Engineer: The target is a bacterial HMA domain-containing protein: MAQVKKVTLNIQGMHCNSCASGIQMVLQSTDGVLNASANYDAKKGEVEFDEERTNIDAILKAIEQLGYKAMPQ

The starting nanobody is: EVQLLESGGGEVQPGGSLRLSCAASGFTISGNVMSWYRQAPGKQREWVSTISKTGRTKYAESVKGRFTISRDNAKNTLYLQMSSLRAEDTAVYYCATLTRDDDDDDGDLKMYWGQGTLVTVKP

Modelled complex:
């Protein structure tokens, strides 16, 4: 069975609404991520992923490629 | 210089079909993640679909089963095939990519946008 987990992320470094789109795009392209969104005004992201294919550390590293810092809530 | 140019928008009847194109220059689409976004009047820009570097596709729930993202690497062009169109699909559609500046290999990924193409689904 897939081990689906949903995690809320606190995200630092976003300066505009386009930054949230970039986070969503990188996560939607990441293997094992089932769904993702980000909200600039709230400085948060949400990610749903399959723990058999990925993990929270890989997700955080994907976000860091954009220059942001993310941590689980 | 990274450039994205959308085309193919227009007016269509409910239930109709339309194919959007996004011509890319300054980078190779096969090596980069590509997405479509849309923005309806008075709303925030919303994610529609993504195709990964390896060709894996994902869709927003609101368009799943009706829209298909694809690419033609020989033409360096991204497509969005839209079918079963509804009034709520009316929006400006944007092509987007994440890539690094050409001289900044150790820099952060940046998001690039096209100028958009308007799709109007008549009520």
């Amino acid at each position: 069975m897939a081990q689906v987990k949903k995690v809320t992320l606190n995200i630092q470094g976003m300066h505009c609404n386009s930054c949230a789109s970039g986070i969503q795009m990188v996560l939607q392209s990441t293997d094992g991520v089932l769904n993702a969104s980000a909200n600039y005004d709230a400085k948060k992201g949400e990610v749903e992923f399959d723990e058999e294919r990925t993990n929270i550390d890989a997700i955080l590293k994907a976000i860091e490629q954009l220059g942001y810092k993310a941590m689980p809530q | 210089e990274v450039q994205l140019l959308e085309s193919g928008g227009g007016e269509v009847q409910p239930g109709g079909s339309l194919r959007l194109s996004c011509a890319a220059s300054g980078f190779t689409i096969s090596g980069n993640v590509m997405s479509w976004y849309r923005q309806a009047p008075g709303k925030q820009r919303e994610w529609v679909s993504t195709i990964s570097k390896t060709g894996r596709t994902k869709y927003a729930e609101s368009v799943k089963g009706r829209f298909t993202i694809s690419r033609d690497n020989a033409k360096n062009t991204l497509y969005l095939q839209m079918s079963s169109l509804r009034a709520e699909d009316t929006a400006v559609y944007y092509c987007a990519t994440l890539t690094r500046d050409d001289d900044d290999d150790d820099g952060d990924l940046k998001m690039y946008w096209g100028q958009g193409t308007l799709v109007t689904v008549k009520p």

Where do they meet?

Analyst: Mainly on the target's helices, along S18 to S29 and E64 to L66. Binder V33, S35, L98 and M111 gather around target M25, while binder K58 and L109 hydrogen-bond to the target's backbone. Numbering is sequential along each chain, not by antibody convention. Every structure and binding outcome here is computed rather than measured.

Engineer: What does the binder mutation S52→N do in CDR2?

Analyst: Predicted affinity is essentially unchanged. Asparagine rests against target S29 just as serine does, and its amide finds no new partner. The starting design remains the parent.

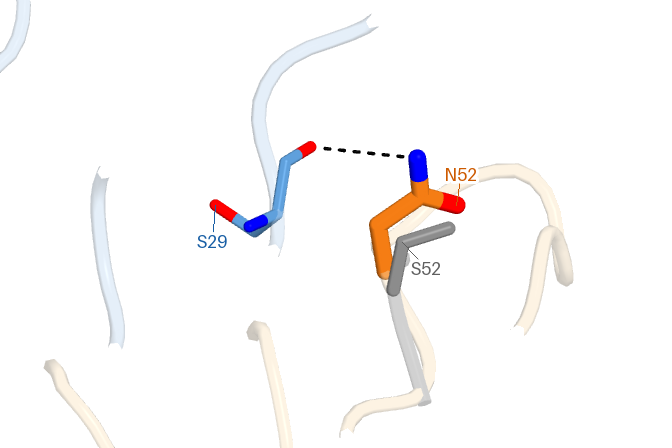
S52→N beside target S29, with the old side chain gray, the new one orange and target residues blue. In every panel, a dashed line is a polar contact in that particular model; only those that persist from model to model count as bonds in the text.

Engineer: And L98→W in CDR3?

Analyst: This design is predicted to bind much more weakly. Leucine sits against a hydrophobic patch of target M25, V26 and L66. Tryptophan yields no reliable complex, perhaps because its rings are too large.

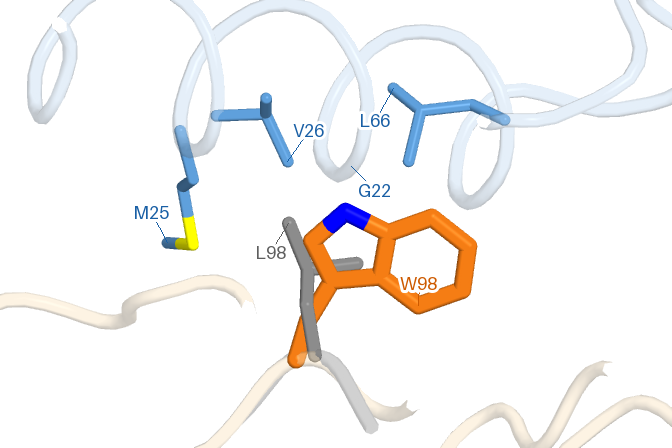
L98→W among target G22, M25, V26 and L66.

Engineer: What about D108→P, further along that loop?

Analyst: Predicted binding stays about level. Aspartate touches target L66 and G67, while proline keeps only L66, so the acidic group seems dispensable. The parent stays.

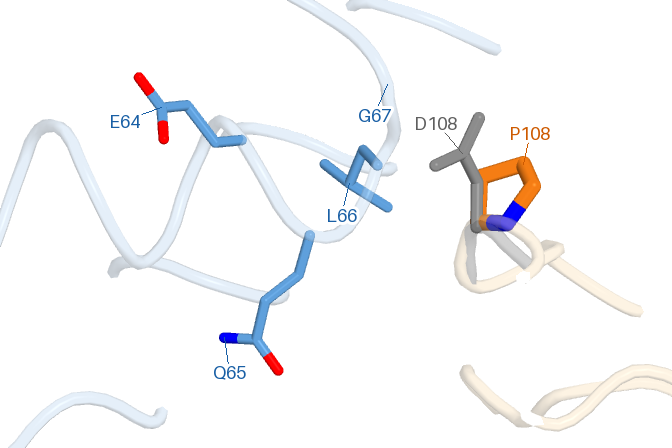
D108→P near target E64 to G67.

Engineer: How does M111→Y in CDR3 fare?

Analyst: Predicted affinity falls sharply. Methionine lies along target S21, G22 and M25, and with tyrosine the binder has no dependable placement. A rigid ring may not fit so close to the helix.

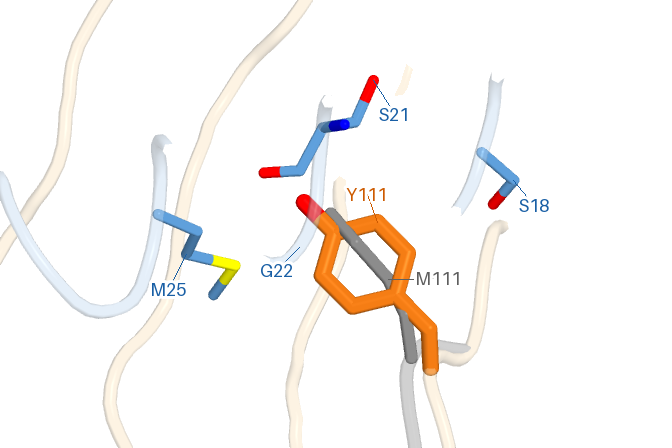
M111→Y overlaid on the parent's pose, with target S18, S21, G22 and M25.

Engineer: And L98→D?

Analyst: It is predicted to impair binding severely, and no convincing complex forms. Replacing leucine probably puts an uncompensated charge against the nonpolar target residues M25, V26 and L66.

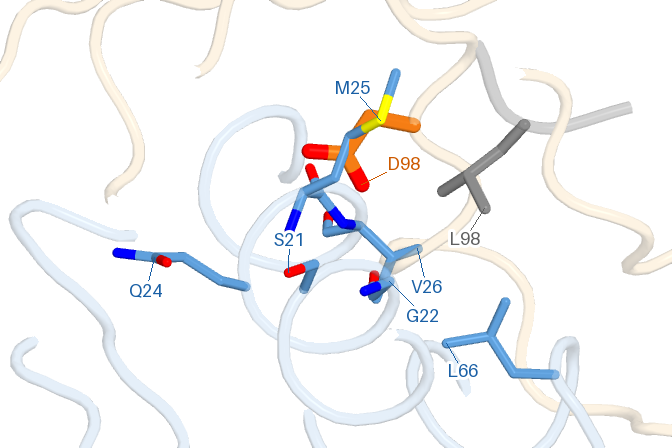
L98→D overlaid on the parent's pose, near target M25, V26 and L66.

Engineer: What does T50→V do in CDR2?

Analyst: The design is predicted to bind more tightly and becomes the parent. The contact shifts from target S29 to Q28. Binder Y37 also reaches target M25, and binder K58 gains a hydrogen bond to target Q28. Valine swaps a hydroxyl for a methyl at similar size, which may suit a partly buried position.

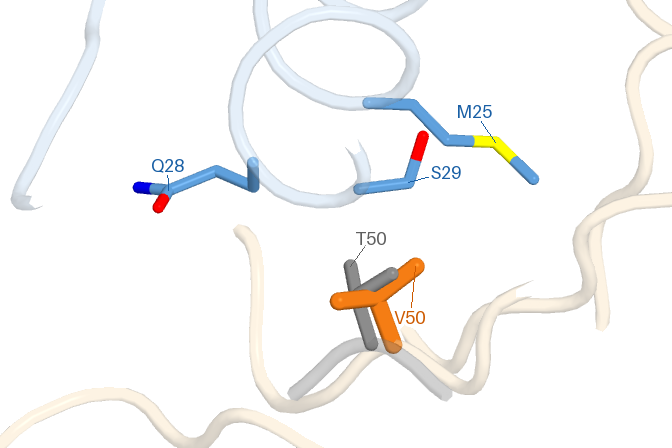
T50→V beside target M25, Q28 and S29.

Engineer: And V50→M at the same position?

Analyst: Predicted affinity falls steeply. Valine's contact with target Q28 gives way to an uncertain arrangement. Methionine is also nonpolar, so its length is the likelier problem.

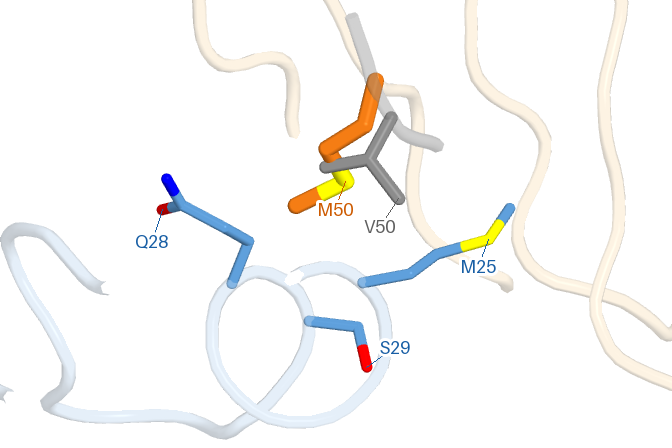
V50→M beside target M25, Q28 and S29.

Engineer: What about M34→G with S35→P in CDR1?

Analyst: Together they are predicted to impair binding greatly. In the parent, binder S35 rests on target M25 and binder M34 only grazes it, while the mutant cannot be placed reliably. Either change could disturb the nanobody's fold.

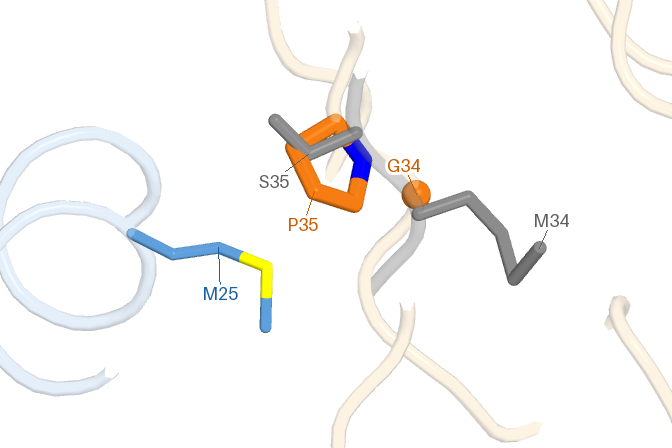
M34→G and S35→P near target M25.

Engineer: And S35→E with K58→R in CDR2?

Analyst: That pair is predicted to bind far more weakly, with no trustworthy complex. Glutamate may crowd target M25, or arginine may miss lysine's hydrogen bonds to target Q28 and the backbone of target V33 and L34. The effects cannot be separated.

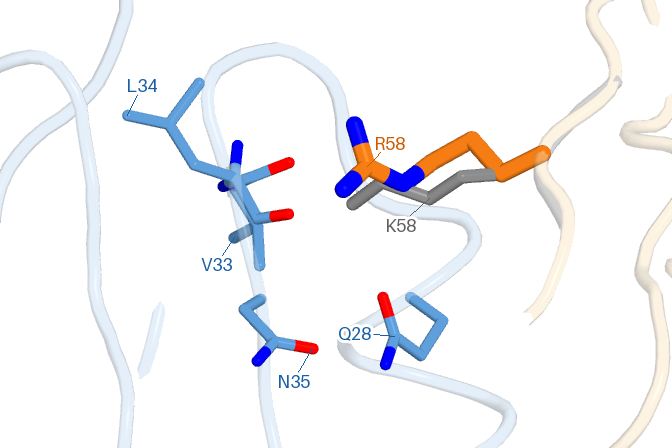
K58→R overlaid on the parent's pose, with target Q28, V33, L34 and N35.

Engineer: How about A96→G with L98→F in CDR3?

Analyst: Predicted affinity falls. Binder position 96 hardly reaches target M25 either way. Phenylalanine keeps target L66 but trades M25 and V26 for G22 and Y68. Elsewhere, binder D108 loses target L66 and G67, while binder Y37 exchanges its contact with target M25 for a hydrogen bond to Q24. The ring may be shifting the interface, though glycine could contribute.

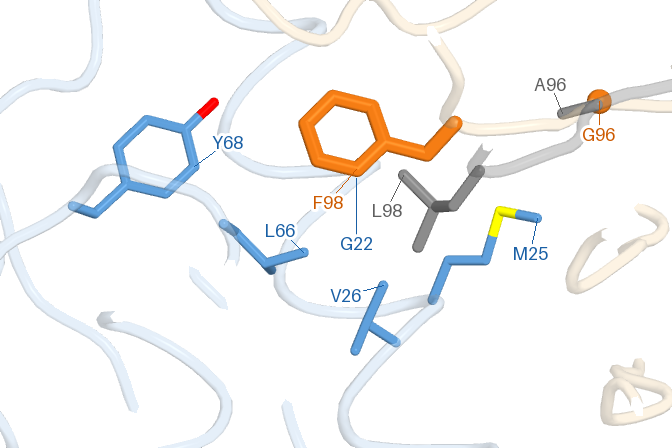
A96→G and L98→F with target G22, M25, V26, L66 and Y68.

Engineer: And K58→L with L109→P in CDR3?

Analyst: They are predicted to impair binding heavily, leaving the complex unresolved. Leucine cannot make lysine's side-chain hydrogen bonds, and proline may disrupt the backbone hydrogen bond between binder L109 and target Q65. Either could be responsible.

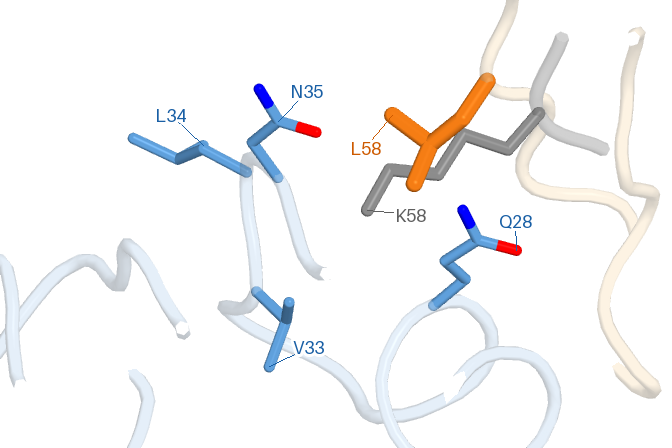
K58→L near target Q28, V33, L34 and N35.

Engineer: What does D108→Y do?

Analyst: Predicted affinity rises, and this design, which retains V50, becomes the parent. Tyrosine keeps target L66 and G67 and adds Q65, although binder Y37 loses target M25. The broad ring plausibly covers this helix end better than a small charged group.

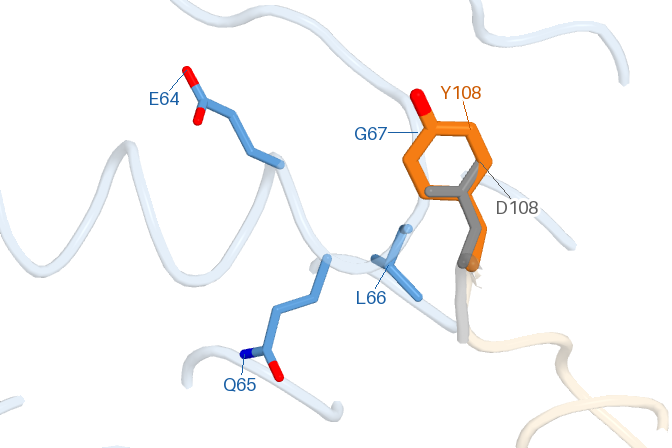
D108→Y near target E64 to G67.

Engineer: How does S52→T fare with K58→F?

Analyst: The design is predicted to bind much more weakly and has no credible placement. Binder S52 only brushes target S29, whereas K58 hydrogen-bonds to target Q28 and V33. That makes lysine's loss the likelier cause, though this pair cannot establish it.

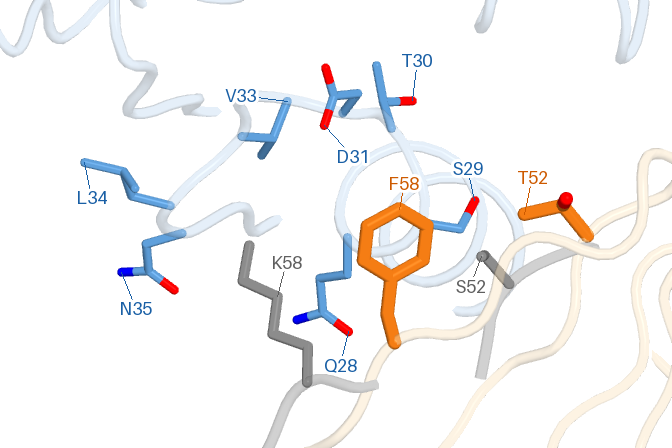
S52→T and K58→F near target Q28, S29 and V33.

Engineer: And going back with V50→T?

Analyst: Predicted affinity falls. Both residues touch target Q28 and S29 here, and binder S52 even gains contact with S29, so the contacts don't explain it. Burying the hydroxyl may carry a cost.

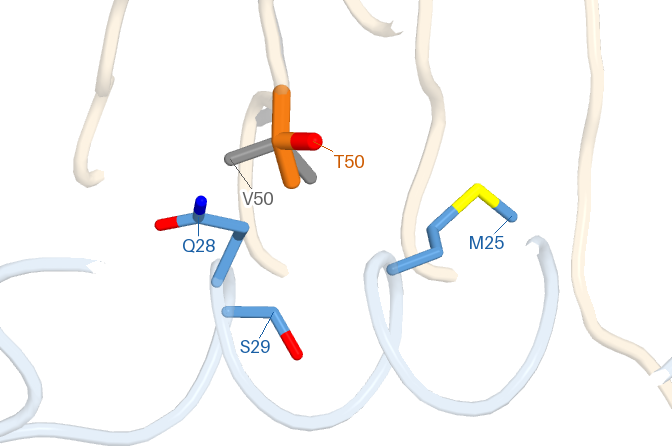
V50→T beside target M25, Q28 and S29.

Engineer: What about K58→F alone?

Analyst: It is predicted to impair binding drastically, so the threonine isn't needed for such a loss. No reliable complex emerges, probably because phenylalanine cannot donate lysine's hydrogen bonds to target Q28 and the target V33 backbone.

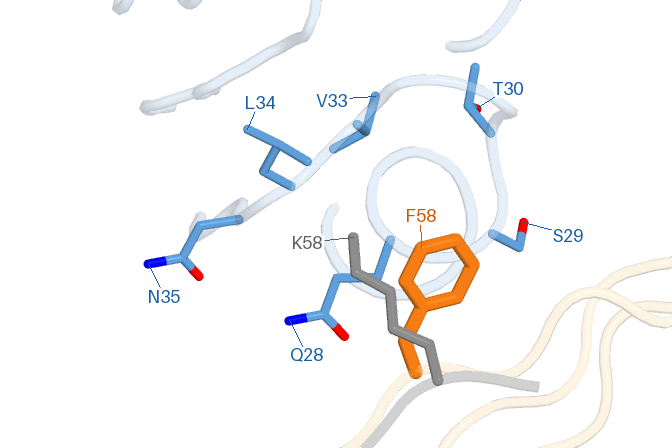
K58→F near target Q28, V33 and L34.

Engineer: And S52→T with M111→I?

Analyst: This design is predicted to bind more tightly, and both mutations pass into the parent. Threonine sits more fully against target S29, and isoleucine adds target S18 to methionine's S21, G22 and M25. Binder Y37 gains a hydrogen bond to target Q24, while binder L98 loses target L66. The branched side chains may fit the helix better, but neither can take sole credit.

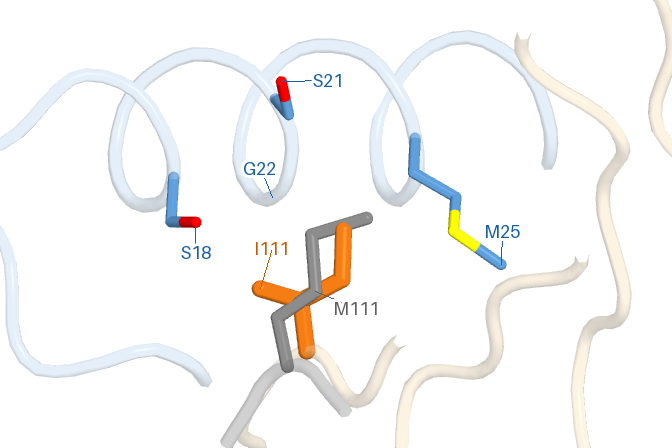
M111→I beside target S18, S21, G22 and M25.

Engineer: What does T52→G do?

Analyst: Predicted affinity holds roughly steady, so the parent keeps threonine. Glycine scarcely reaches target S29, and binder Y37 replaces binder V33 against target M25. This tolerance hints that isoleucine matters more in the preceding pair.

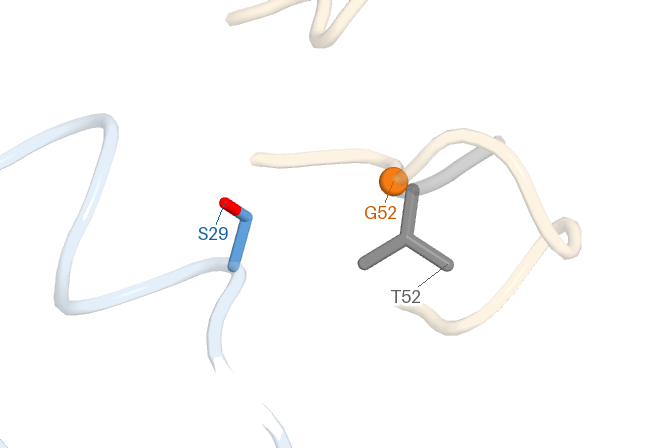
T52→G beside target S29.

Engineer: Which design comes out best overall?

Analyst: The one carrying T50→V, S52→T, D108→Y and M111→I. It is predicted to bind far more tightly than the start, with a confidently modelled interface: EVQLLESGGGEVQPGGSLRLSCAASGFTISGNVMSWYRQAPGKQREWVSVITKTGRTKYAESVKGRFTISRDNAKNTLYLQMSSLRAEDTAVYYCATLTRDDDDDDGYLKIYWGQGTLVTVKP

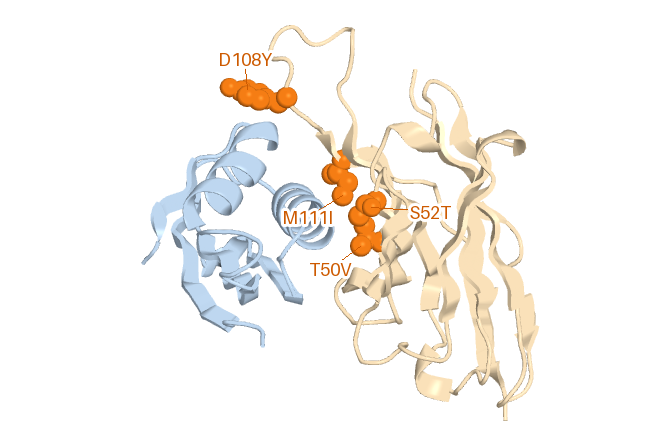
The final complex, with the target pale blue, the binder pale orange and side chains that differ from the start as orange spheres.

Engineer: So what does this target want from a binder?

Analyst: The predictions favor moderately sized aliphatic side chains against the target helix around M25: leucine at binder position 98, valine at 50 and probably isoleucine at 111. Tyrosine at 108 suits target Q65 to G67, while binder position 52 tolerates several small residues.

Hydrogen bonds surround that core. Lysine at binder position 58 is favored for reaching target Q28 and the target V33 backbone. In the final model, binder Y37 also bonds to target S21 and Q24, binder W113 to target S18, and binder L109 to the target Q65 backbone, while binder R56 forms a salt bridge with target D31. No single mutation tests those four.

The predictions argue against aromatic rings at binder positions 58, 98 and 111, negative charge at 98, and a longer or polar side chain at 50. Proline at 35 or 109 and glutamate at 35 also look risky, though each appears only alongside another mutation.